# Nanobody substitutions against ferredoxin

The target is ferredoxin: MQQEAGVDGEALEVWIDQDLCTGDGICAQYAPEVFELDIDGLAYVKSADDELLQDKGATTPVPLPLLTDVVDSAKECPGECIHVRRISDKVELFGPDAE

The starting nanobody, numbered sequentially rather than by an antibody scheme: QVQLVESGGGLVQPGGSLRLSCAASGFSFEDASLYTLGWFRQAPGQGLEAVAAIIVSINKIYYADSVKGRFTISRDNSKNTLYLQMNSLRAEDTAVYYCAAQRYFKGEDWYYEIYWGQGTLVTVSS

All structures and outcomes here are computed predictions, and none has been measured in an experiment.

## L34→N

Q: What happens when the binder's CDR1 leucine becomes asparagine, L34→N?

A: The substitution is predicted to diminish binding. L34 has no steady contact with the target, yet the candidate cannot be placed reliably, so the contacts do not explain the loss. The starting nanobody remains the working design.

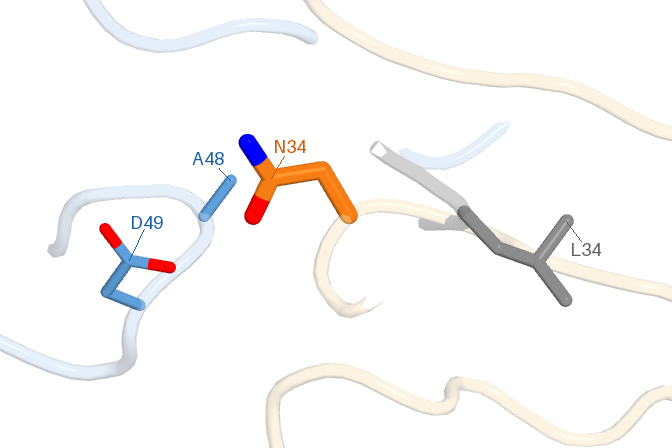
L34→N overlaid on the earlier pose, with the old side chain gray, the new one orange, and target A48 and D49 blue. These views use one predicted model apiece and draw its polar contacts as dashes; the discussion ignores those that don't recur across predictions.

## I58→H

Q: How does the binder fare with histidine in CDR2, I58→H?

A: Predicted binding is about unchanged. I58 rests against target E33 and D50. Histidine still lies against D50 and hydrogen bonds to it and to the E33 backbone, while binder I114 loses contact with target A11. Polar gains may offset lost packing. The working design keeps I58.

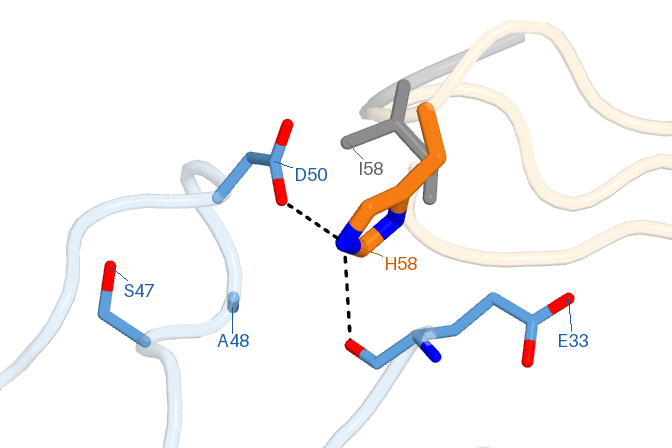
I58→H beside target E33, S47, A48 and D50.

## T36→R

Q: What does T36→R, a long cation in place of a small CDR1 residue, do?

A: It is predicted to diminish binding and is set aside. T36 sits against target P63 and P65, whereas the arginine candidate has no dependable pose. Arginine is probably too large here, and proline rings offer its charge no partner.

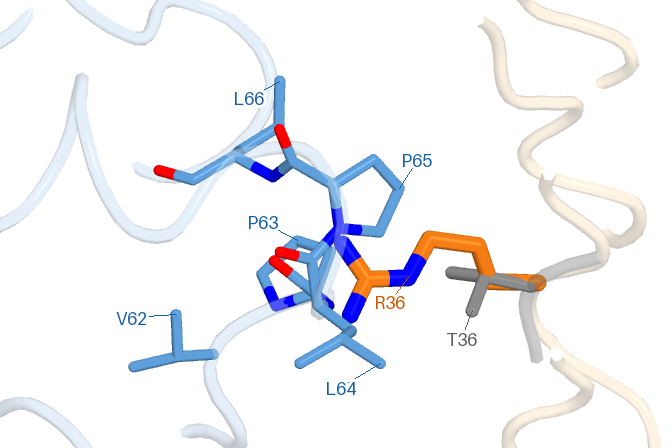
T36→R overlaid on the earlier pose, with target V62 through L66.

## Q102→Y and K106→N

Q: How do two CDR3 substitutions, Q102→Y and K106→N, fare together?

A: The pair is predicted to diminish binding, and neither is kept. Q102 hydrogen bonds to the backbone of target V62 and L64, and K106 forms a salt bridge with target D49. After the changes, the binder's placement is uncertain. Tyrosine's bulk or the lost charge could be responsible.

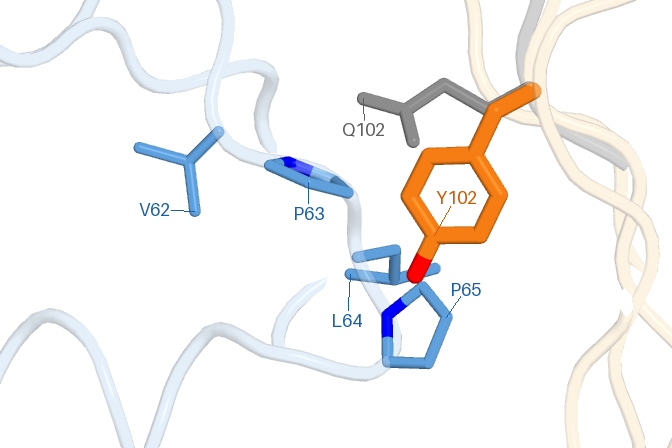
Q102→Y overlaid on the earlier pose, with target V62 through P65.

## Y35→I and I114→H

Q: What follows from combining Y35→I in CDR1 with I114→H in CDR3?

A: Binding is predicted to diminish, so both are dropped. Y35 touches target A48, P61 and P63 and hydrogen bonds to the P61 backbone, while I114 meets target A11 and L64. The candidate yields no trustworthy complex. Losing the aromatic ring or adding polarity at a nonpolar patch might each account for this.

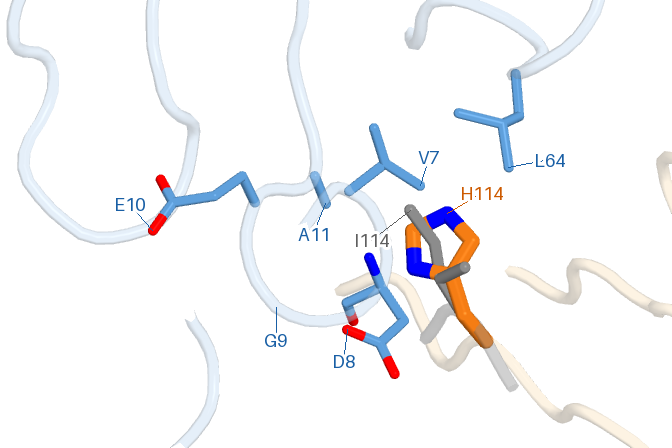
I114→H near target V7 through A11 and L64.

## K106→F

Q: What is the effect of K106→F alone in CDR3?

A: This is predicted to diminish binding, and lysine stays. Phenylalanine cannot reproduce the salt bridge to target D49, and no reliable pose emerges. Charge pairing plausibly matters in this design, which would also fit the candidate containing K106→N.

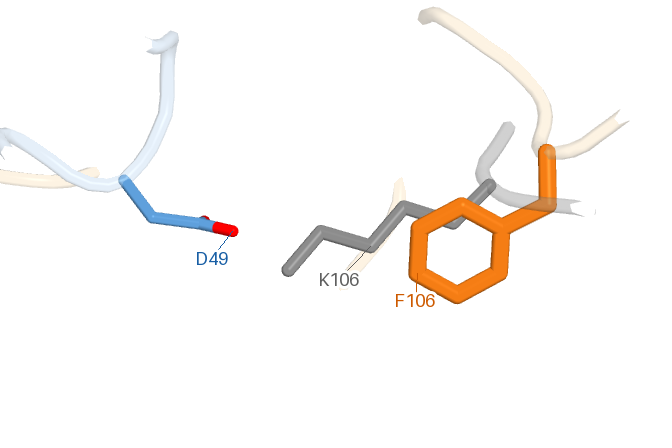
K106→F overlaid on the earlier pose, with target D49.

## Y112→F

Q: Y112→F removes a hydroxyl from CDR3. How does the binder respond?

A: The prediction is diminished binding, so the substitution is not adopted. Y112 lies against target P61 and I87. Phenylalanine retains the ring, yet the candidate has no well-defined placement. The tyrosine makes no modelled hydrogen bond to the target, so the contacts leave this unexplained.

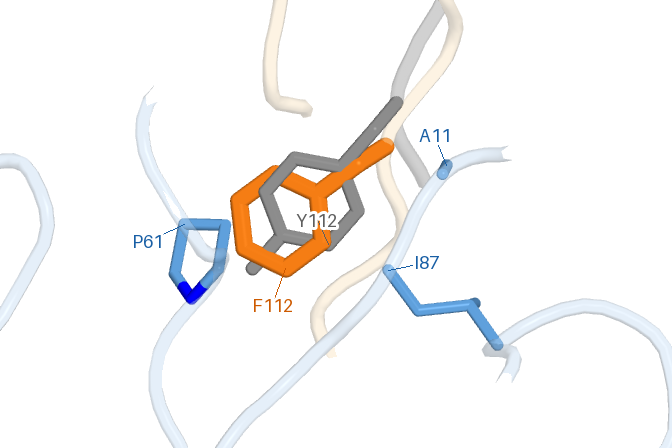
Y112→F with target A11, P61 and I87.

## I55→R

Q: What comes of placing arginine in CDR2 with I55→R?

A: Arginine is predicted to diminish binding. I55 fits against target E33 and L66, and its replacement leaves the complex uncertain. Although E33 offers an opposite charge, a compact nonpolar side chain seems better suited to the space beside L66. I55 is retained.

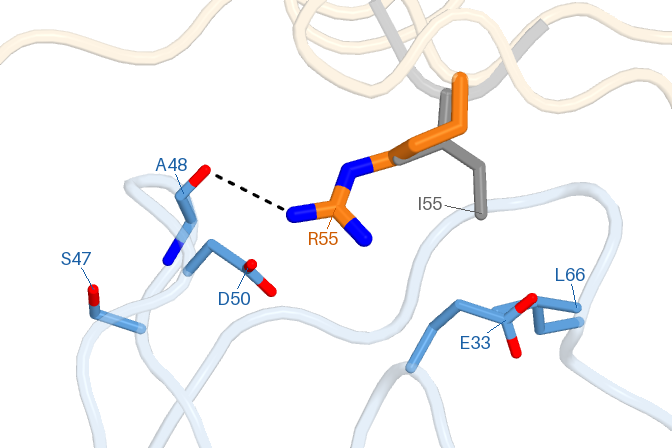
I55→R with target E33, S47, A48, D50 and L66.

## Q102→E

Q: What does exchanging an amide for a carboxylate, Q102→E, do in CDR3?

A: It is predicted to boost binding greatly, and this candidate becomes the working design. Q102 hydrogen bonds to the backbone of target V62 and L64. E102 keeps the L64 bond and settles against P63 and L64. A carboxylate is a strong acceptor for a backbone NH, which may suit this spot.

Elsewhere, binder W110 gains contact with target E13 and hydrogen bonds to T59, while binder Y35 and T36 lose their packing against target P61 and P63, respectively. Some of the benefit may come from this wider adjustment.

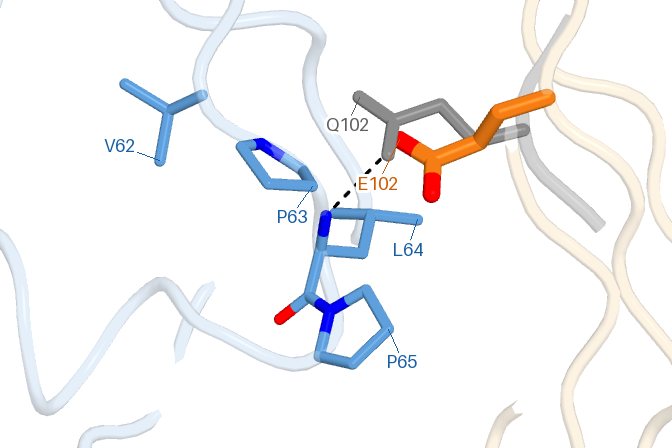
Q102→E beside target V62 through P65.

## Y104→L

Q: With E102 in place, how does Y104→L in CDR3 fare?

A: Leucine is predicted to diminish binding and is not kept. Y104 covers target A48 and P61, which leucine only grazes, suggesting that the ring's reach matters. Binder A50 gains contact with target P65, but other interactions lapse: binder K60's salt bridge to target E33, and the packing of binder E102 and W110 against target P63 and E13, respectively.

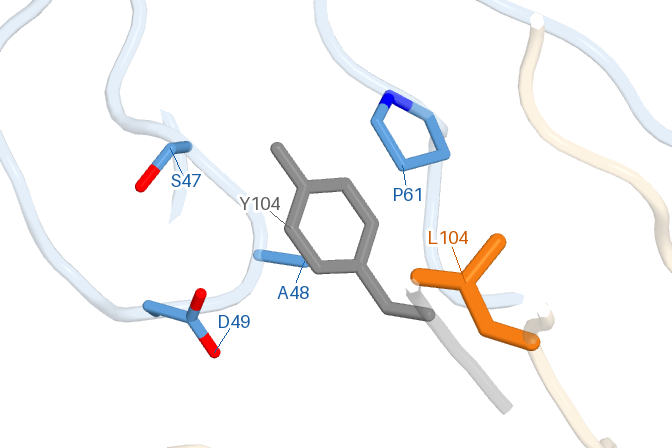
Y104→L with target S47, A48, D49 and P61.

## W110→V

Q: What happens when W110→V makes a CDR3 side chain smaller?

A: Binding is predicted to diminish. W110 spreads across target E13, T59, T60, P61 and I87 and hydrogen bonds to T59, whereas valine makes no lasting contact. It is probably too short to reach this surface, and its side chain cannot donate a hydrogen bond. Tryptophan stays.

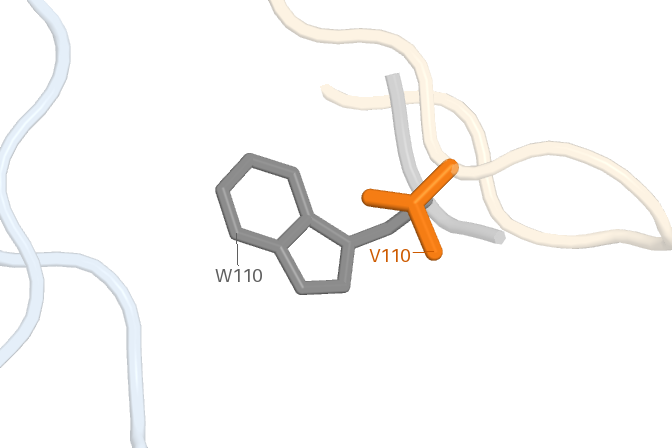
W110→V with the old binder overlaid on the new pose and no target residue near enough to draw.

## I58→K

Q: How does lysine compare with isoleucine in CDR2 when I58→K is made?

A: Lysine is predicted to boost binding and joins E102 in the working design. It preserves isoleucine's contacts with target E33 and D50, reaches A48, hydrogen bonds to the E33 and S47 backbones, and forms a salt bridge with D50. A flexible, fully charged side chain likely suits this acidic patch better than the mostly neutral histidine tried earlier.

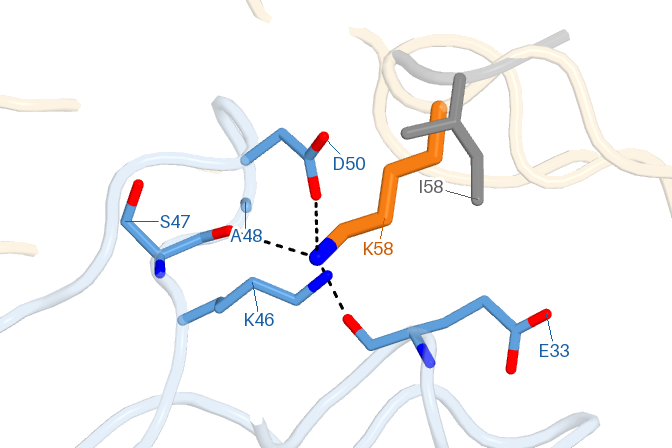
I58→K among target E33, K46, S47, A48 and D50.

## L34→N and Y112→S

Q: What results from pairing L34→N in CDR1 with Y112→S in CDR3?

A: Together they are predicted to boost binding, and both are carried forward. N34 brushes target D49, where leucine had no steady contact. Y112 touches target A11 and P61 before the change, and serine keeps only P61. The pose shifts: binder T36 gains target P65, and binder W110 gains target S47 and A48. Binder Y35 and K58 leave target A48, and Y35 also leaves target P63.

A smaller residue at 112 may let the binder reseat, but neither substitution can be credited alone. L34→N was unfavorable in the starting design, so its effect may depend on the surrounding sequence.

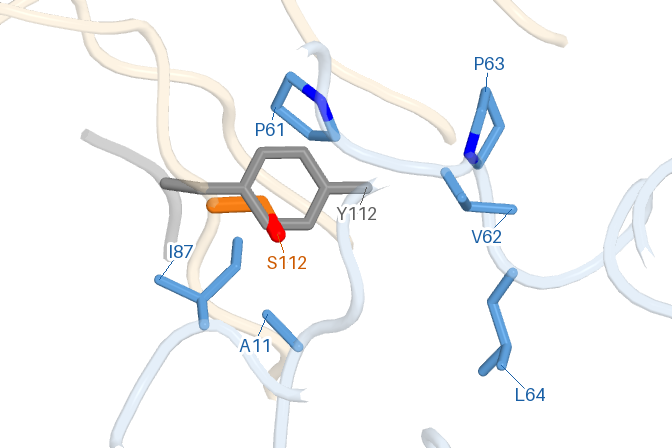
Y112→S with target A11, P61 through L64, and I87.

## E102→D

Q: What does shortening the CDR3 acid through E102→D change?

A: Predicted binding holds about level. Aspartate keeps the hydrogen bond to the target's L64 backbone and gives up contact with P63, which binder Y104 picks up. The carboxylate appears to matter more than its exact reach. The working design retains E102.

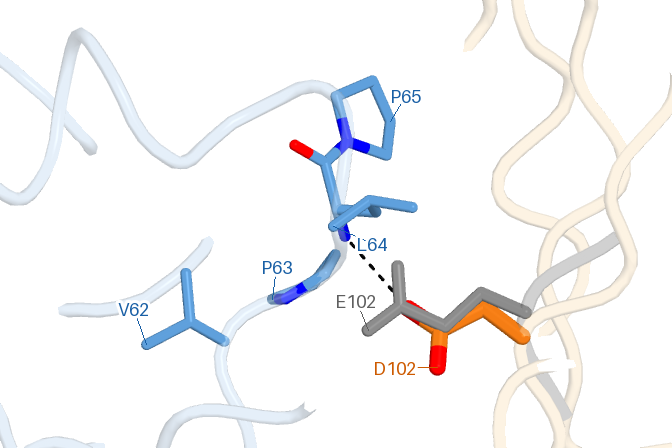
E102→D beside target V62 through P65.

## E102→S and I114→M

Q: How does the binder fare with both E102→S and I114→M in CDR3?

A: The combination is predicted to diminish binding sharply and is discarded. E102 engages target P63 and the L64 backbone, and I114 rests on target A11 and L64. With both replaced, no credible pose is found. Disturbing both contacts around L64 may be the cause, though their shares cannot be separated.

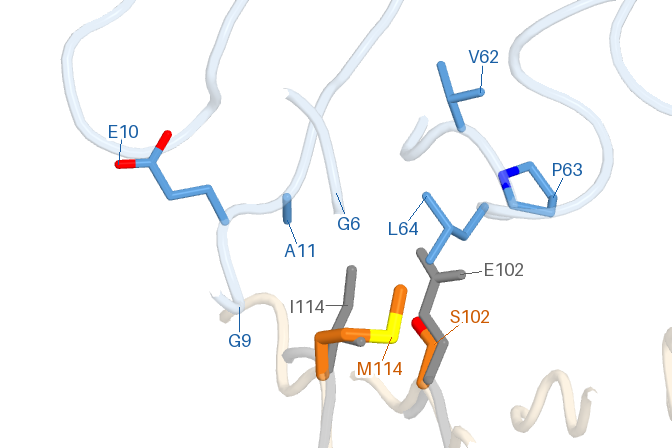
E102→S and I114→M overlaid on the earlier pose, with target residues including A11, V62, P63 and L64.

## I114→R

Q: What is the effect of a lone I114→R substitution in CDR3?

A: It is predicted to diminish binding greatly, so I114 stays. Arginine keeps contact with target A11 but loses L64, and the pose shifts. Binder Y104, W110 and Y111 lose packing against target A48, D49 and I87, respectively. Binder D109 gains a salt bridge to target K90, and Y104 and W110 gain hydrogen bonds to the target backbone, but these apparently cannot replace the nonpolar fit at L64 and the other lost packing.

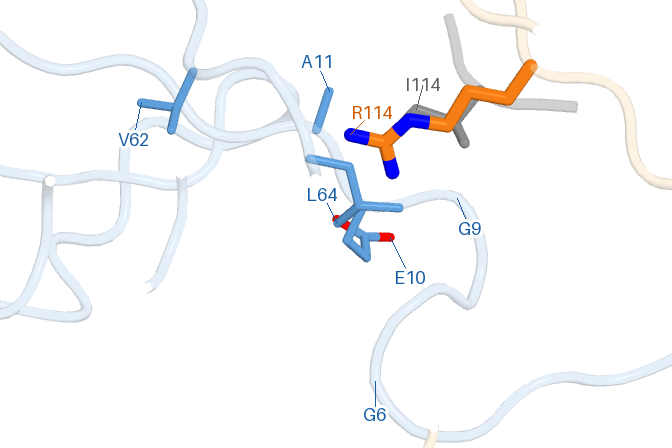
I114→R with target G6, G9, E10, A11, V62 and L64.

## Y62→V

Q: What follows when Y62→V removes an aromatic ring from CDR2?

A: Little changes in predicted binding. Y62 leans on target P65, while valine only skims P65 and L66. The ring seems dispensable, perhaps because other binder residues also cover P65. The working design keeps Y62.

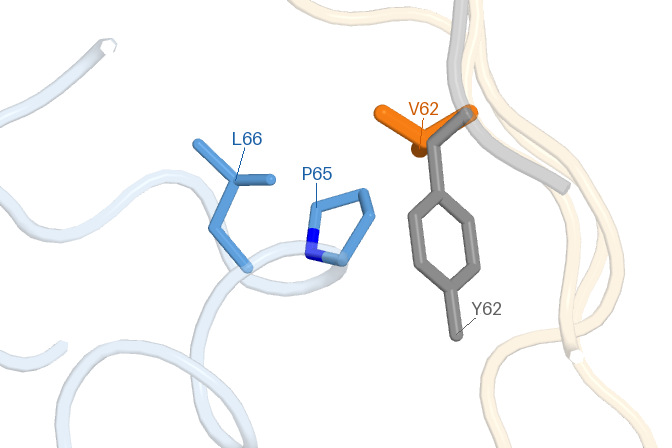
Y62→V beside target P65 and L66.

## K60→T

Q: How does the binder respond to K60→T, which removes a CDR2 charge?

A: Binding is predicted to stay much the same. K60 touches target E33 and forms a salt bridge with it, and threonine preserves only the touch. The bridge seems to add little, possibly because binder K58 already supplies positive charge nearby. K60 is retained.

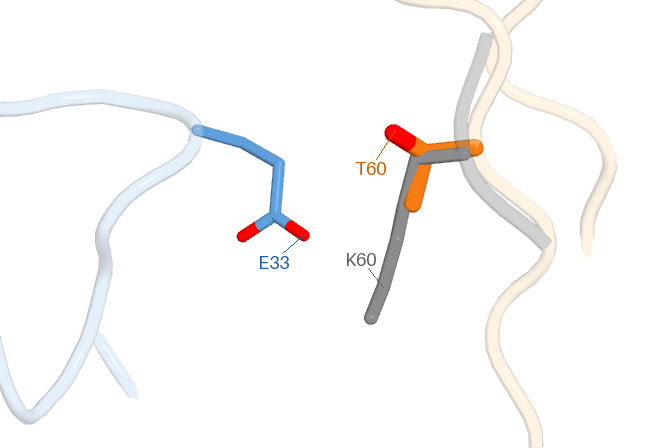
K60→T beside target E33.

## The resulting design and what ferredoxin favors

The best design carries L34→N, I58→K, Q102→E and Y112→S. It is predicted to bind far better than the start, with a confidently modelled interface.

Its sequence: QVQLVESGGGLVQPGGSLRLSCAASGFSFEDASNYTLGWFRQAPGQGLEAVAAIIVSKNKIYYADSVKGRFTISRDNSKNTLYLQMNSLRAEDTAVYYCAAERYFKGEDWYSEIYWGQGTLVTVSS

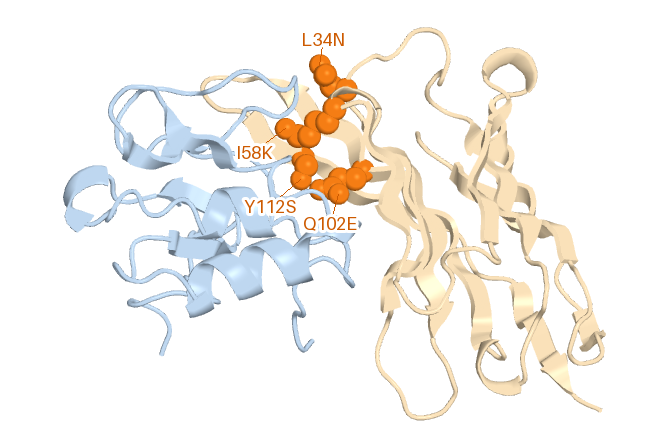
The whole final complex, with ferredoxin pale blue, the binder pale orange, and side chains that differ from the start as orange spheres.

The predictions favor a binder that closely covers the target's stretch from P61 to L66. Binder position 102 does best with a carboxylate, glutamate or aspartate, facing the target's L64 backbone. Nonpolar binder residues surround it: I114 meets target A11 and L64, I55 meets target P65 and L66, and framework F40 and W116, never varied here, also cover target L64. Large aromatics are favored at binder 104 and 110, against target A48 and P61.

Beside target E33 and D50, the predictions prefer lysine at binder 58. Lysine is also favored at binder 106 in the starting design, although its salt bridge is absent from the final interface. Binder N34 and S112 are supported only as a pair, while positions 60 and 62 each tolerate a smaller residue.

The predictions argue against arginine at binder 36, 55 or 114, and against smaller aliphatic residues in place of Y104 or W110. Added positive charge is favored where it reaches the target's acidic patch without displacing a close nonpolar contact.